# Fitting a minibinder to UPF0237 protein ENN33_10635

A phenylalanine on a β-strand is the landmark of this site on ENN33_10635, a UPF0237 protein from Ignavibacteria. Around it lie further strands, loops and a methionine-rich helix. All structures and binding effects here are computed estimates, still to be tested by experiment.

Target sequence: MEKFPADDSTPASNELAEGRVIITSFGLNEPGIVAAITKSLSEAKCDIQDISQKLMEEFFTMIMIVDITNSPKDFKELQQELKEVAEKLNIKIYLQHEDVFRMMHRL

Starting binder sequence: SEEAARRERARRWLIAFSRRAFARASRGLAAGRRRSPALFASVREFGRNLADIFEYIMENMADVLTGDDLRELDRMERFLRAQ

Computed backbone of the complex, before any changes:
Amino acid sequence: MEKFPADDSTPASNELAEGRVIITSFGLNEPGIVAAITKSLSEAKCDIQDISQKLMEEFFTMIMIVDITNSPKDFKELQQELKEVAEKLNIKIYLQHEDVFRMMHRL
Amino acid sequence: SEEAARRERARRWLIAFSRRAFARASRGLAAGRRRSPALFASVREFGRNLADIFEYIMENMADVLTGDDLRELDRMERFLRAQ
């Protein structure tokens, strides 16, 4: 069910801004990619709630749903850390808030 | 050969993936321009990330792609970066 709330009485936006992000990874496959990404997320106290990956020939794509609610790091800090991981692995990793991701996939 | 068939499947998947992602970004950019600066900014960031993926594909996976594929990816990348 993806209906927006008609009446939202939440005084703070923290419940509405669910602590879930979508992490997309793309690149040439090599051993250790998933381990490096999940290690970074674990060290940041993120909860990986779903992983979907597809391997085609020598390349790798992965979409993760990650709850960052309990992380001491915010979206921007996590984005920068995963960018550094991506550079070391020579892959692309980027984060999207769940709302933006879902809107993009509806169009 | 079996390797050639695998490379062709990978090529077709890669191009289809790129086209689908590009279409989503293009539609999102158009909608964002009409609706709100915040939505537009978010979709522009997605578009720049996608352009980075297209550049990565052209730099690292050219062996799988045809010349026409590469020209299409280049056009899509340039479009996204210009937004």

The 83-residue binder meets the site with two helices, and both touch the landmark, target Phe26. Every substitution is in the binder. Each mutant is built from and compared with the reference, the best design so far.

## 1. Asn49→Leu

How does Asn49→Leu affect binding? Predicted binding suffers, so the starting design remains the reference.

Both side chains rest against target Tyr94 from the binder's second helix. Leucine adds no new partner, and the contacts do not explain the loss. A polar amide may simply suit this spot better.

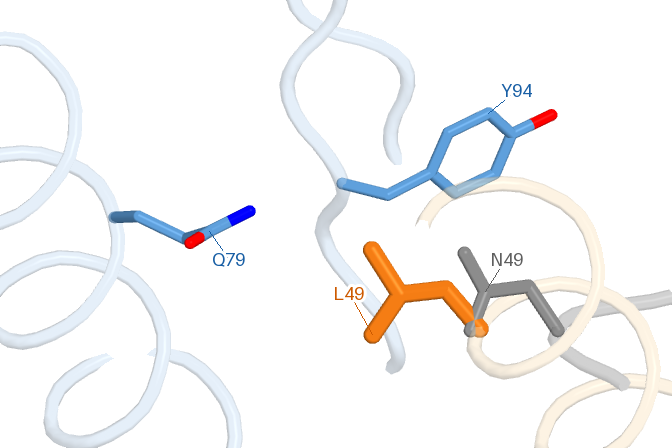
Asn49→Leu beside target Gln79 and Tyr94, with the old side chain gray, the new one orange and target residues blue. Throughout, dashed lines are the polar contacts of just the one model drawn; the text follows the consensus of the predictions, so the two can differ.

## 2. Phe17→Tyr

Does Phe17→Tyr make a stronger binder, a weaker one, or no difference? It makes a stronger one in the model, and this mutant becomes the reference.

Either ring reaches from the first helix to target Phe26. Tyrosine keeps that aromatic contact and adds a hydroxyl, but no hydrogen bond to the target appears, leaving the gain unexplained.

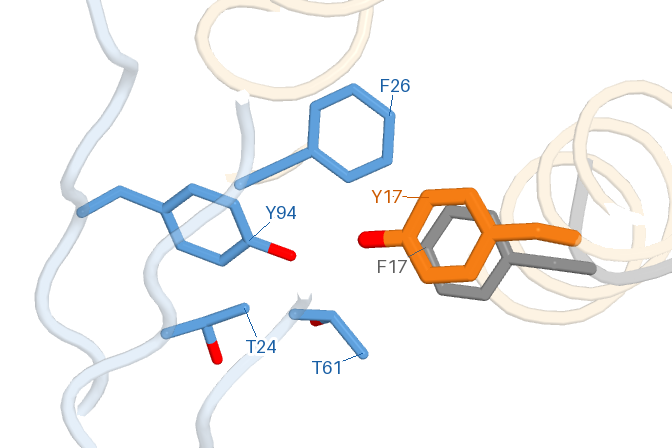
Phe17→Tyr with target Thr24, Phe26, Thr61 and Tyr94.

## 3. Trp13→Phe

Does Trp13→Phe damage the interface? Yes, binding is expected to suffer, and tryptophan stays.

From the first helix, tryptophan spans target Phe26, Lys54, Met56, Phe59 and Thr61. Phenylalanine keeps the others but loses Phe26, suggesting that a single ring is too small to cover this patch.

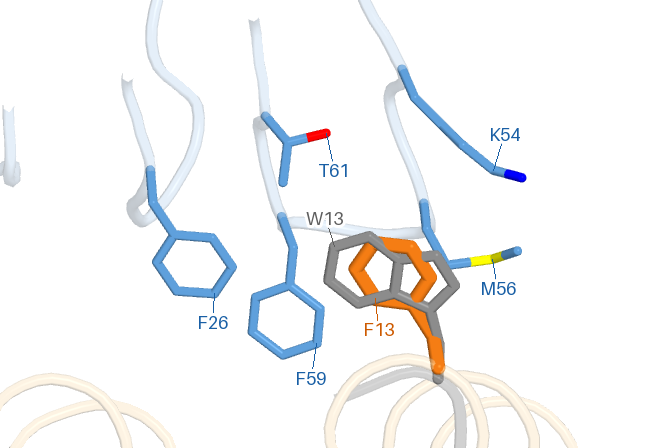
Trp13→Phe among target Phe26, Lys54, Met56, Phe59 and Thr61.

## 4. Gly28→Ala

Is Gly28→Ala likely to hurt the interaction? No, predicted binding stays about the same, and the reference is unchanged.

This first-helix glycine only grazes target Met104 and Leu107. Alanine's methyl group settles against target Met103 and Met104, while binder Val43 loses Met104. The gain and loss may cancel.

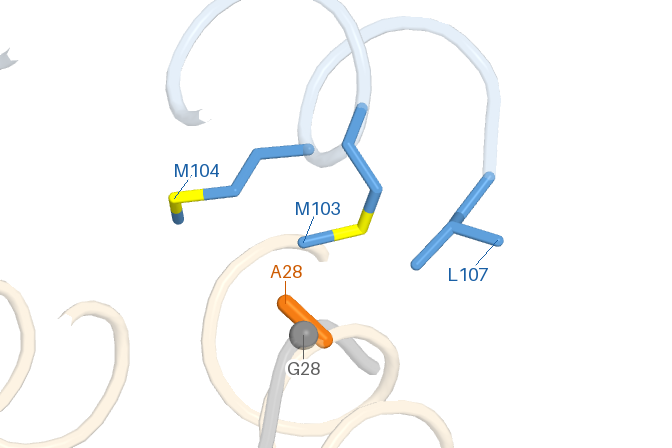
Gly28→Ala near target Met103, Met104 and Leu107.

## 5. Trp13→Tyr

After Trp13→Tyr, is binding up, down or flat? The prediction is down, so the substitution is dropped.

Tyrosine retains target Lys54, Met56 and Phe59 and forms a hydrogen bond to Thr61. Like phenylalanine, however, it misses target Phe26. The new bond apparently cannot replace tryptophan's broad ring surface.

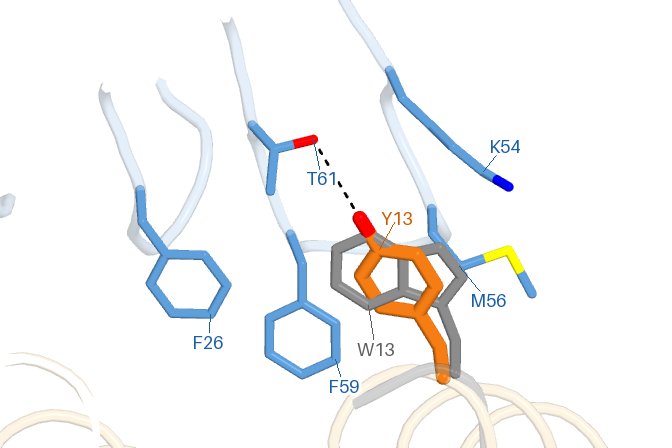
Trp13→Tyr with target Phe26, Lys54, Met56, Phe59 and Thr61.

## 6. Ala10→Ser and Phe46→Tyr

Do Ala10→Ser and Phe46→Tyr together improve on the reference? Yes, they are a predicted improvement, and both carry forward.

In the first helix, Ser10 keeps alanine's contact with target Phe59 and trades contact with Glu57 for a hydrogen bond to Glu58. In the second, Tyr46 retains target Gln96 and Met104 but leaves Tyr94. Binder Leu14 also loses target Phe26. Pairing a hydroxyl with an acidic loop is a plausible benefit, though neither substitution is tested alone.

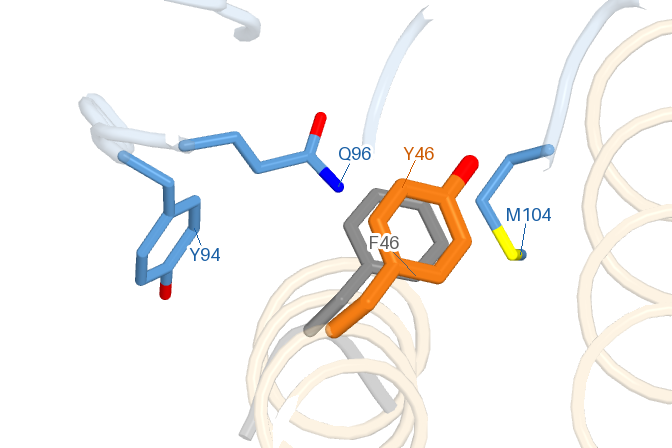
Phe46→Tyr beside target Tyr94, Gln96 and Met104.

## 7. Arg20→Gln, Ala21→Gly and Ser42→Tyr

What do Arg20→Gln, Ala21→Gly and Ser42→Tyr do to binding? Modelled binding is essentially unaltered, and none is kept.

First-helix positions 20 and 21 have no lasting target contact before or after. In the second helix, Tyr42 keeps serine's partner, target Val100, and also reaches Thr10. Any benefit could be offset by glycine's tendency to loosen a helix, but this mutant cannot separate the effects.

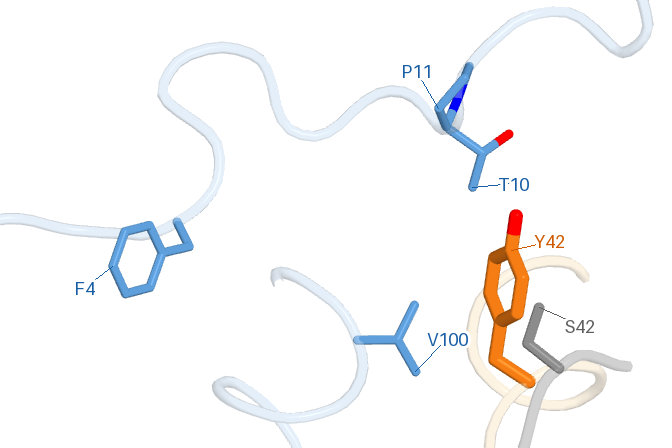
Ser42→Tyr with target Phe4, Thr10, Pro11 and Val100.

## 8. Arg9→Lys, Glu45→His and Asn60→His

Is the mutant with Arg9→Lys, Glu45→His and Asn60→His stronger, weaker or unchanged? It is predicted to be far weaker and is discarded.

Lys9, in the first helix, touches target Met56 but lacks arginine's salt bridge to Glu57. In the second helix, Glu45 and Asn60 hydrogen-bond to target Gln79 and Asn90 respectively. His45 only skims Gln79, and His60 skims target Leu28 and Asn90. Losing these polar links together probably explains the drop, though their individual shares are unknown.

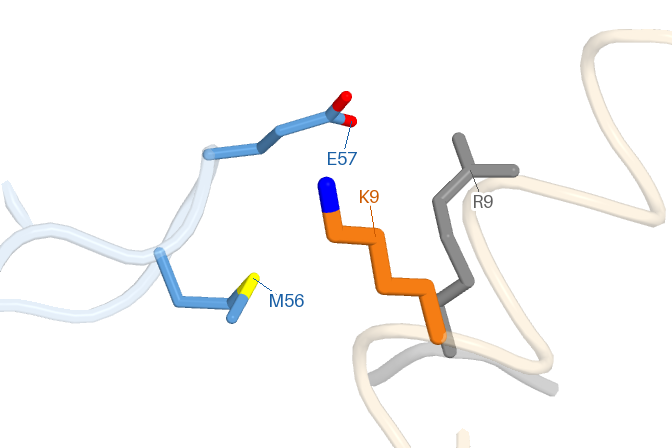
Arg9→Lys near target Met56 and Glu57.

## 9. Tyr17→Phe

Does the reversal Tyr17→Phe harm the interface? No, binding is expected to hold about level, and the reference keeps tyrosine.

Both rings lie against target Phe26. The hydroxyl's earlier advantage is not evident in this background, and the contacts do not say why.

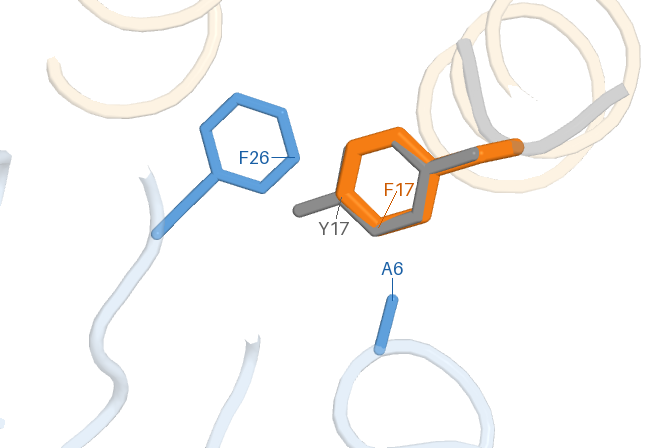
Tyr17→Phe with target Ala6 and Phe26.

## 10. Arg6→Glu, Arg9→Glu and Arg24→Lys

Are Arg6→Glu, Arg9→Glu and Arg24→Lys likely to hurt the interaction? Yes, predicted binding falls sharply, and all are dropped.

In the reference's first helix, Arg6 brushes target Glu57, Arg9 forms a salt bridge with it, and Arg24 lies against target Met104 and His105. The mutant cannot be placed reliably, so its contacts are unknown. Repulsion between the new glutamates and the target's Glu57–Glu58 loop is a reasonable guess, but Lys24 may also contribute.

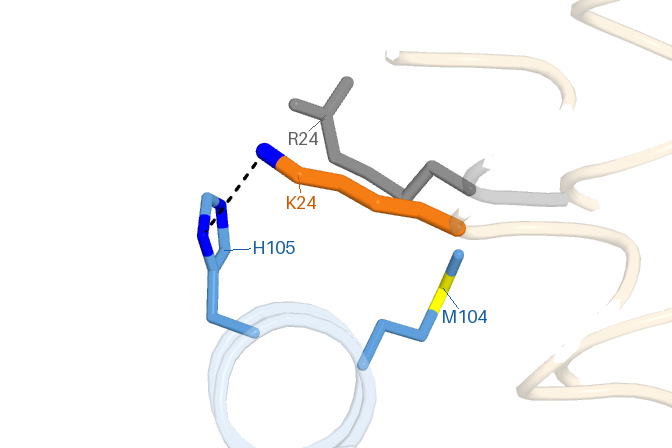
Arg24→Lys beside target Met104 and His105.

## 11. Arg35→Glu, Ser42→Tyr and Leu50→Thr

Does binding rise, fall or stay flat with Arg35→Glu, Ser42→Tyr and Leu50→Thr? It rises in the model, and all three enter the reference.

Tyr42 adds target His97 to serine's contact with Val100. Nearby, binder Tyr46 now touches and hydrogen-bonds to target His105. Glu35, in a loop, loses arginine's faint contact with target Met103, while second-helix position 50 has no persistent target partner either way.

Broader coverage around the target's helix may explain the gain. Tyr42 cannot take sole credit, especially as it also appeared in the neutral mutant 7.

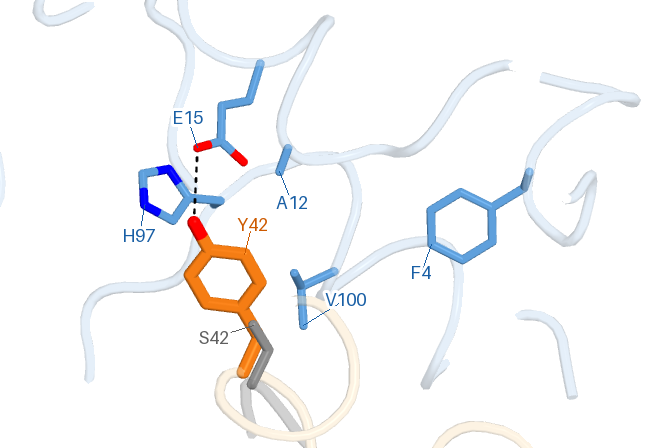
Ser42→Tyr with target Phe4, Ala12, Glu15, His97 and Val100.

## 12. Ile53→Gln

Is Ile53→Gln an improvement on the reference? No, it is a predicted step backward, and isoleucine stays.

From the second helix, isoleucine nestles against target Phe26, Lys92 and Tyr94, whereas glutamine retains only Phe26. Binder Asp52 loses its hydrogen bond to target Tyr94, and Tyr46 loosens from target His105. A backbone hydrogen bond between binder Asn49 and target Tyr94 appears, as does contact between binder Tyr17 and target Thr61. These do not seem to compensate for placing a polar amide among aromatic rings and lysine's hydrocarbon stem.

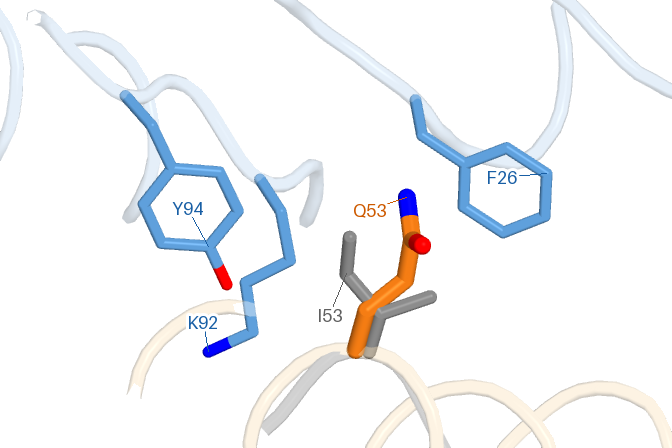
Ile53→Gln among target Phe26, Lys92 and Tyr94.

## 13. Arg6→Val, Ser10→Glu and Ile53→Val

What effect do Arg6→Val, Ser10→Glu and Ile53→Val have on binding? Computed binding suffers badly, and the reference stands.

Val6 rests against target Glu57, which arginine only brushed. Glu10 keeps target Phe59 and hydrogen-bonds to the backbone of Glu58, but brings its negative charge close to that residue's own. Val53 retains only target Phe26.

Binder Arg9 loses its salt bridge, and Trp13 loses target Phe26 while gaining Lys54. Binder Leu39 and Tyr42 pick up target Phe4. Charge mismatch at the acidic loop is a plausible cause, although this mutant alone cannot establish it.

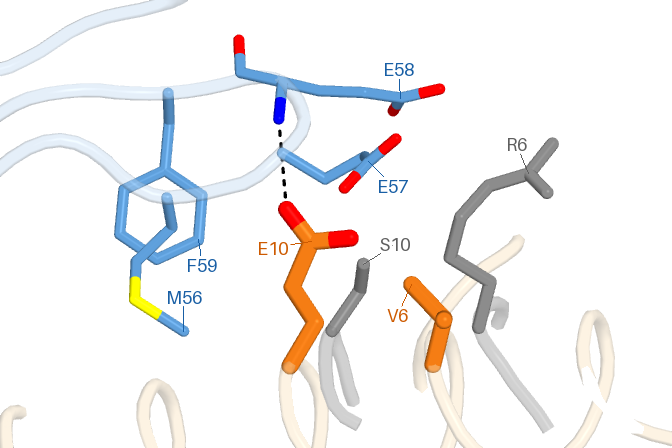
Ser10→Glu and Arg6→Val near target Met56, Glu57, Glu58 and Phe59.

## 14. Gly28→Leu

Does Gly28→Leu strengthen binding, weaken it or leave it alone? It weakens predicted binding, so glycine stays.

Where glycine grazes target Met104, leucine presses against Met103, Met104 and Leu107. Binder Glu35 gains a salt bridge to target Arg106, and Tyr46 reaches target Val100. However, binder Arg24 loses its packing and hydrogen bond with target His105, and Val43 loses target Met104. Since alanine is tolerated, leucine's bulk probably crowds out more useful contacts.

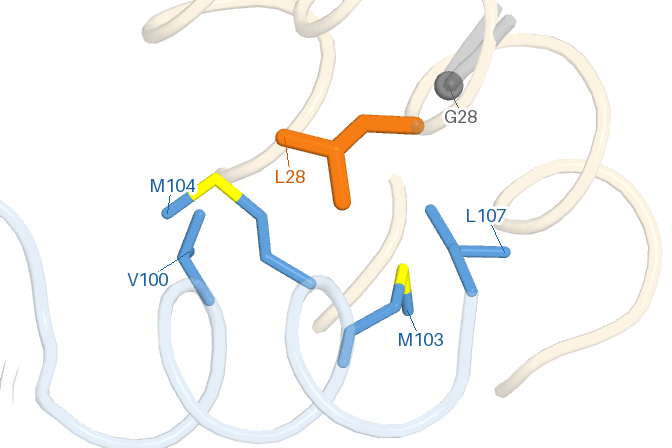
Gly28→Leu with target Val100, Met103, Met104 and Leu107.

## 15. Tyr17→Phe

Does Tyr17→Phe damage the interface of the current reference? Yes, binding is expected to suffer, and tyrosine is retained.

The ring still meets target Phe26. Elsewhere, binder Tyr46 no longer rests against target His105, while Leu39 gains target Phe4. Across the comparisons at position 17, tyrosine matches or beats phenylalanine, for reasons its direct contacts do not reveal.

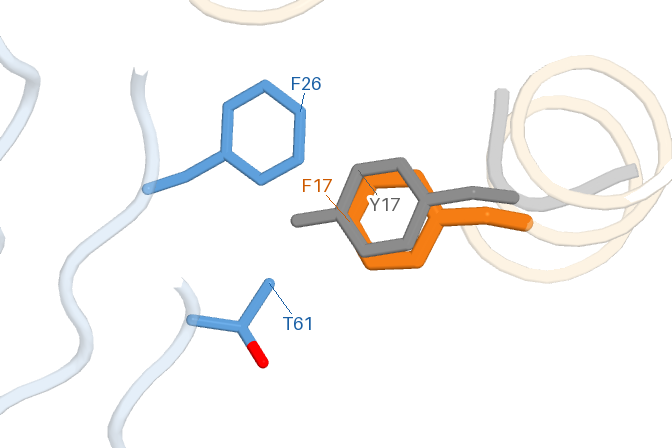
Tyr17→Phe beside target Phe26 and Thr61.

## 16. Tyr56→Asn

Is Tyr56→Asn likely to hurt the interaction? Yes, the predicted loss is large, and tyrosine stays.

This second-helix tyrosine fits against target Phe26, Gly27, Asn90, Ile91 and Lys92, and hydrogen-bonds to the backbone of Leu28 and Asn90. With asparagine, the binder adopts a different pose, where Asn56 touches target Thr24 and hydrogen-bonds to Thr61. A large ring with a polar tip appears to anchor the original orientation.

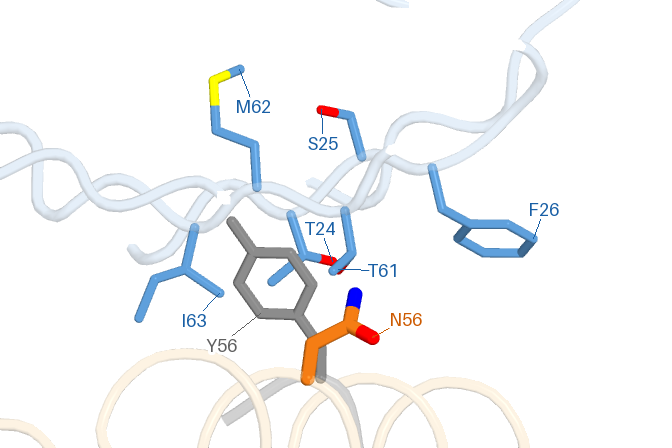
Tyr56→Asn with target Thr24, Phe26, Thr61 and Ile63, the old binder laid onto the new pose.

## 17. Tyr46→Leu, Asn60→Leu and Val64→Met

Is binding up, down or flat after Tyr46→Leu, Asn60→Leu and Val64→Met? It is far down in the model, and none carries forward.

In the reference's second helix, Tyr46 contacts target Gln96, Met104 and His105, hydrogen-bonding to the last. Asn60 hydrogen-bonds to target Asn90, and Val64 brushes target Glu58. No dependable arrangement emerges for the mutant. Leucine side chains cannot supply those hydrogen bonds, which may matter, but no single substitution can be blamed.

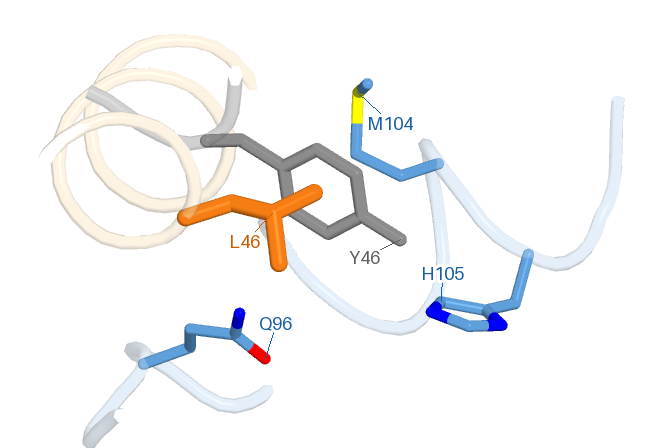
Tyr46→Leu near target Gln96, Met104 and His105, the mutant laid onto the earlier design's pose.

## 18. Ile53→Val

Does Ile53→Val alone improve on the reference? No, the two are predicted to be roughly equal, and isoleucine remains.

Valine keeps target Phe26 and Lys92 but loses Tyr94. Compared with glutamine's result, this suggests that nonpolar character matters more here than reach. It also points toward the substitutions at 6 and 10 as the main trouble in mutant 13.

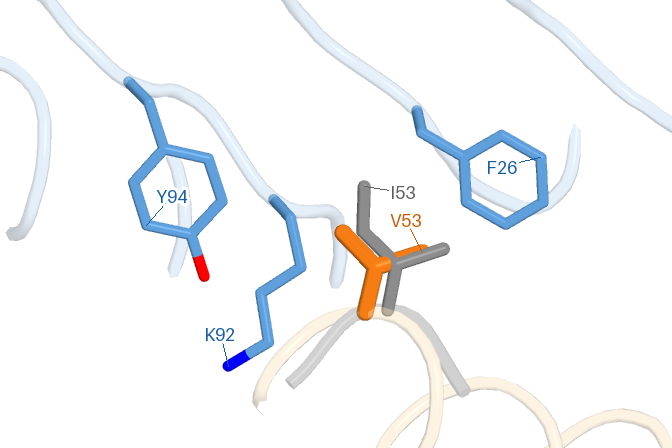
Ile53→Val with target Phe26, Lys92 and Tyr94.

## The resulting design

The best design overall is mutant 11, carrying Ala10→Ser, Phe17→Tyr, Arg35→Glu, Ser42→Tyr, Phe46→Tyr and Leu50→Thr. It is predicted to bind far better than the starting design, with a confidently modelled interface.

Final binder sequence: SEEAARRERSRRWLIAYSRRAFARASRGLAAGRRESPALFAYVREYGRNTADIFEYIMENMADVLTGDDLRELDRMERFLRAQ

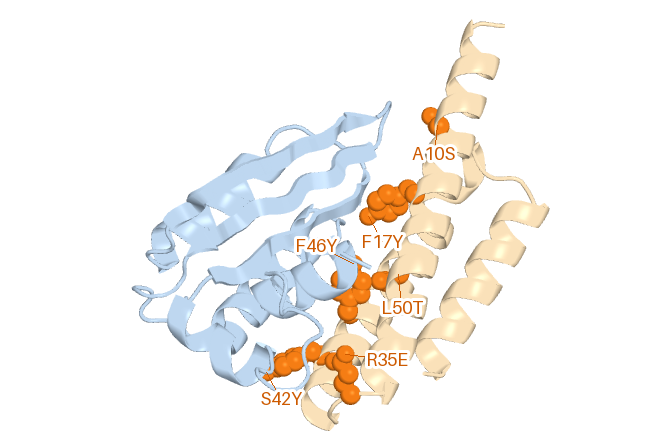
The final complex, with the target pale blue, the binder pale orange and side chains that differ from the start as orange spheres.

## What this target wants

The predictions favor an aromatic and nonpolar cluster around target Phe26. On the binder, that means tryptophan at 13, preferably tyrosine at 17, isoleucine or valine at 53, and tyrosine at 56 to reach the target's backbone. Binder Ile57 and Met61 complete the cluster but are never varied.

Evidence at the edges comes mostly from combined substitutions. The target's acidic loop seems to suit binder Arg9 and Ser10, and its Val100–His105 helix suits binder Arg24, Tyr42 and Tyr46. Binder Glu45 and Asn60 supply hydrogen bonds worth preserving.

The predictions disfavor smaller rings at binder position 13, glutamine at 53, asparagine at 56 and leucine at 49. They also argue for keeping position 28 small and keeping negative charge away from target Glu57 and Glu58.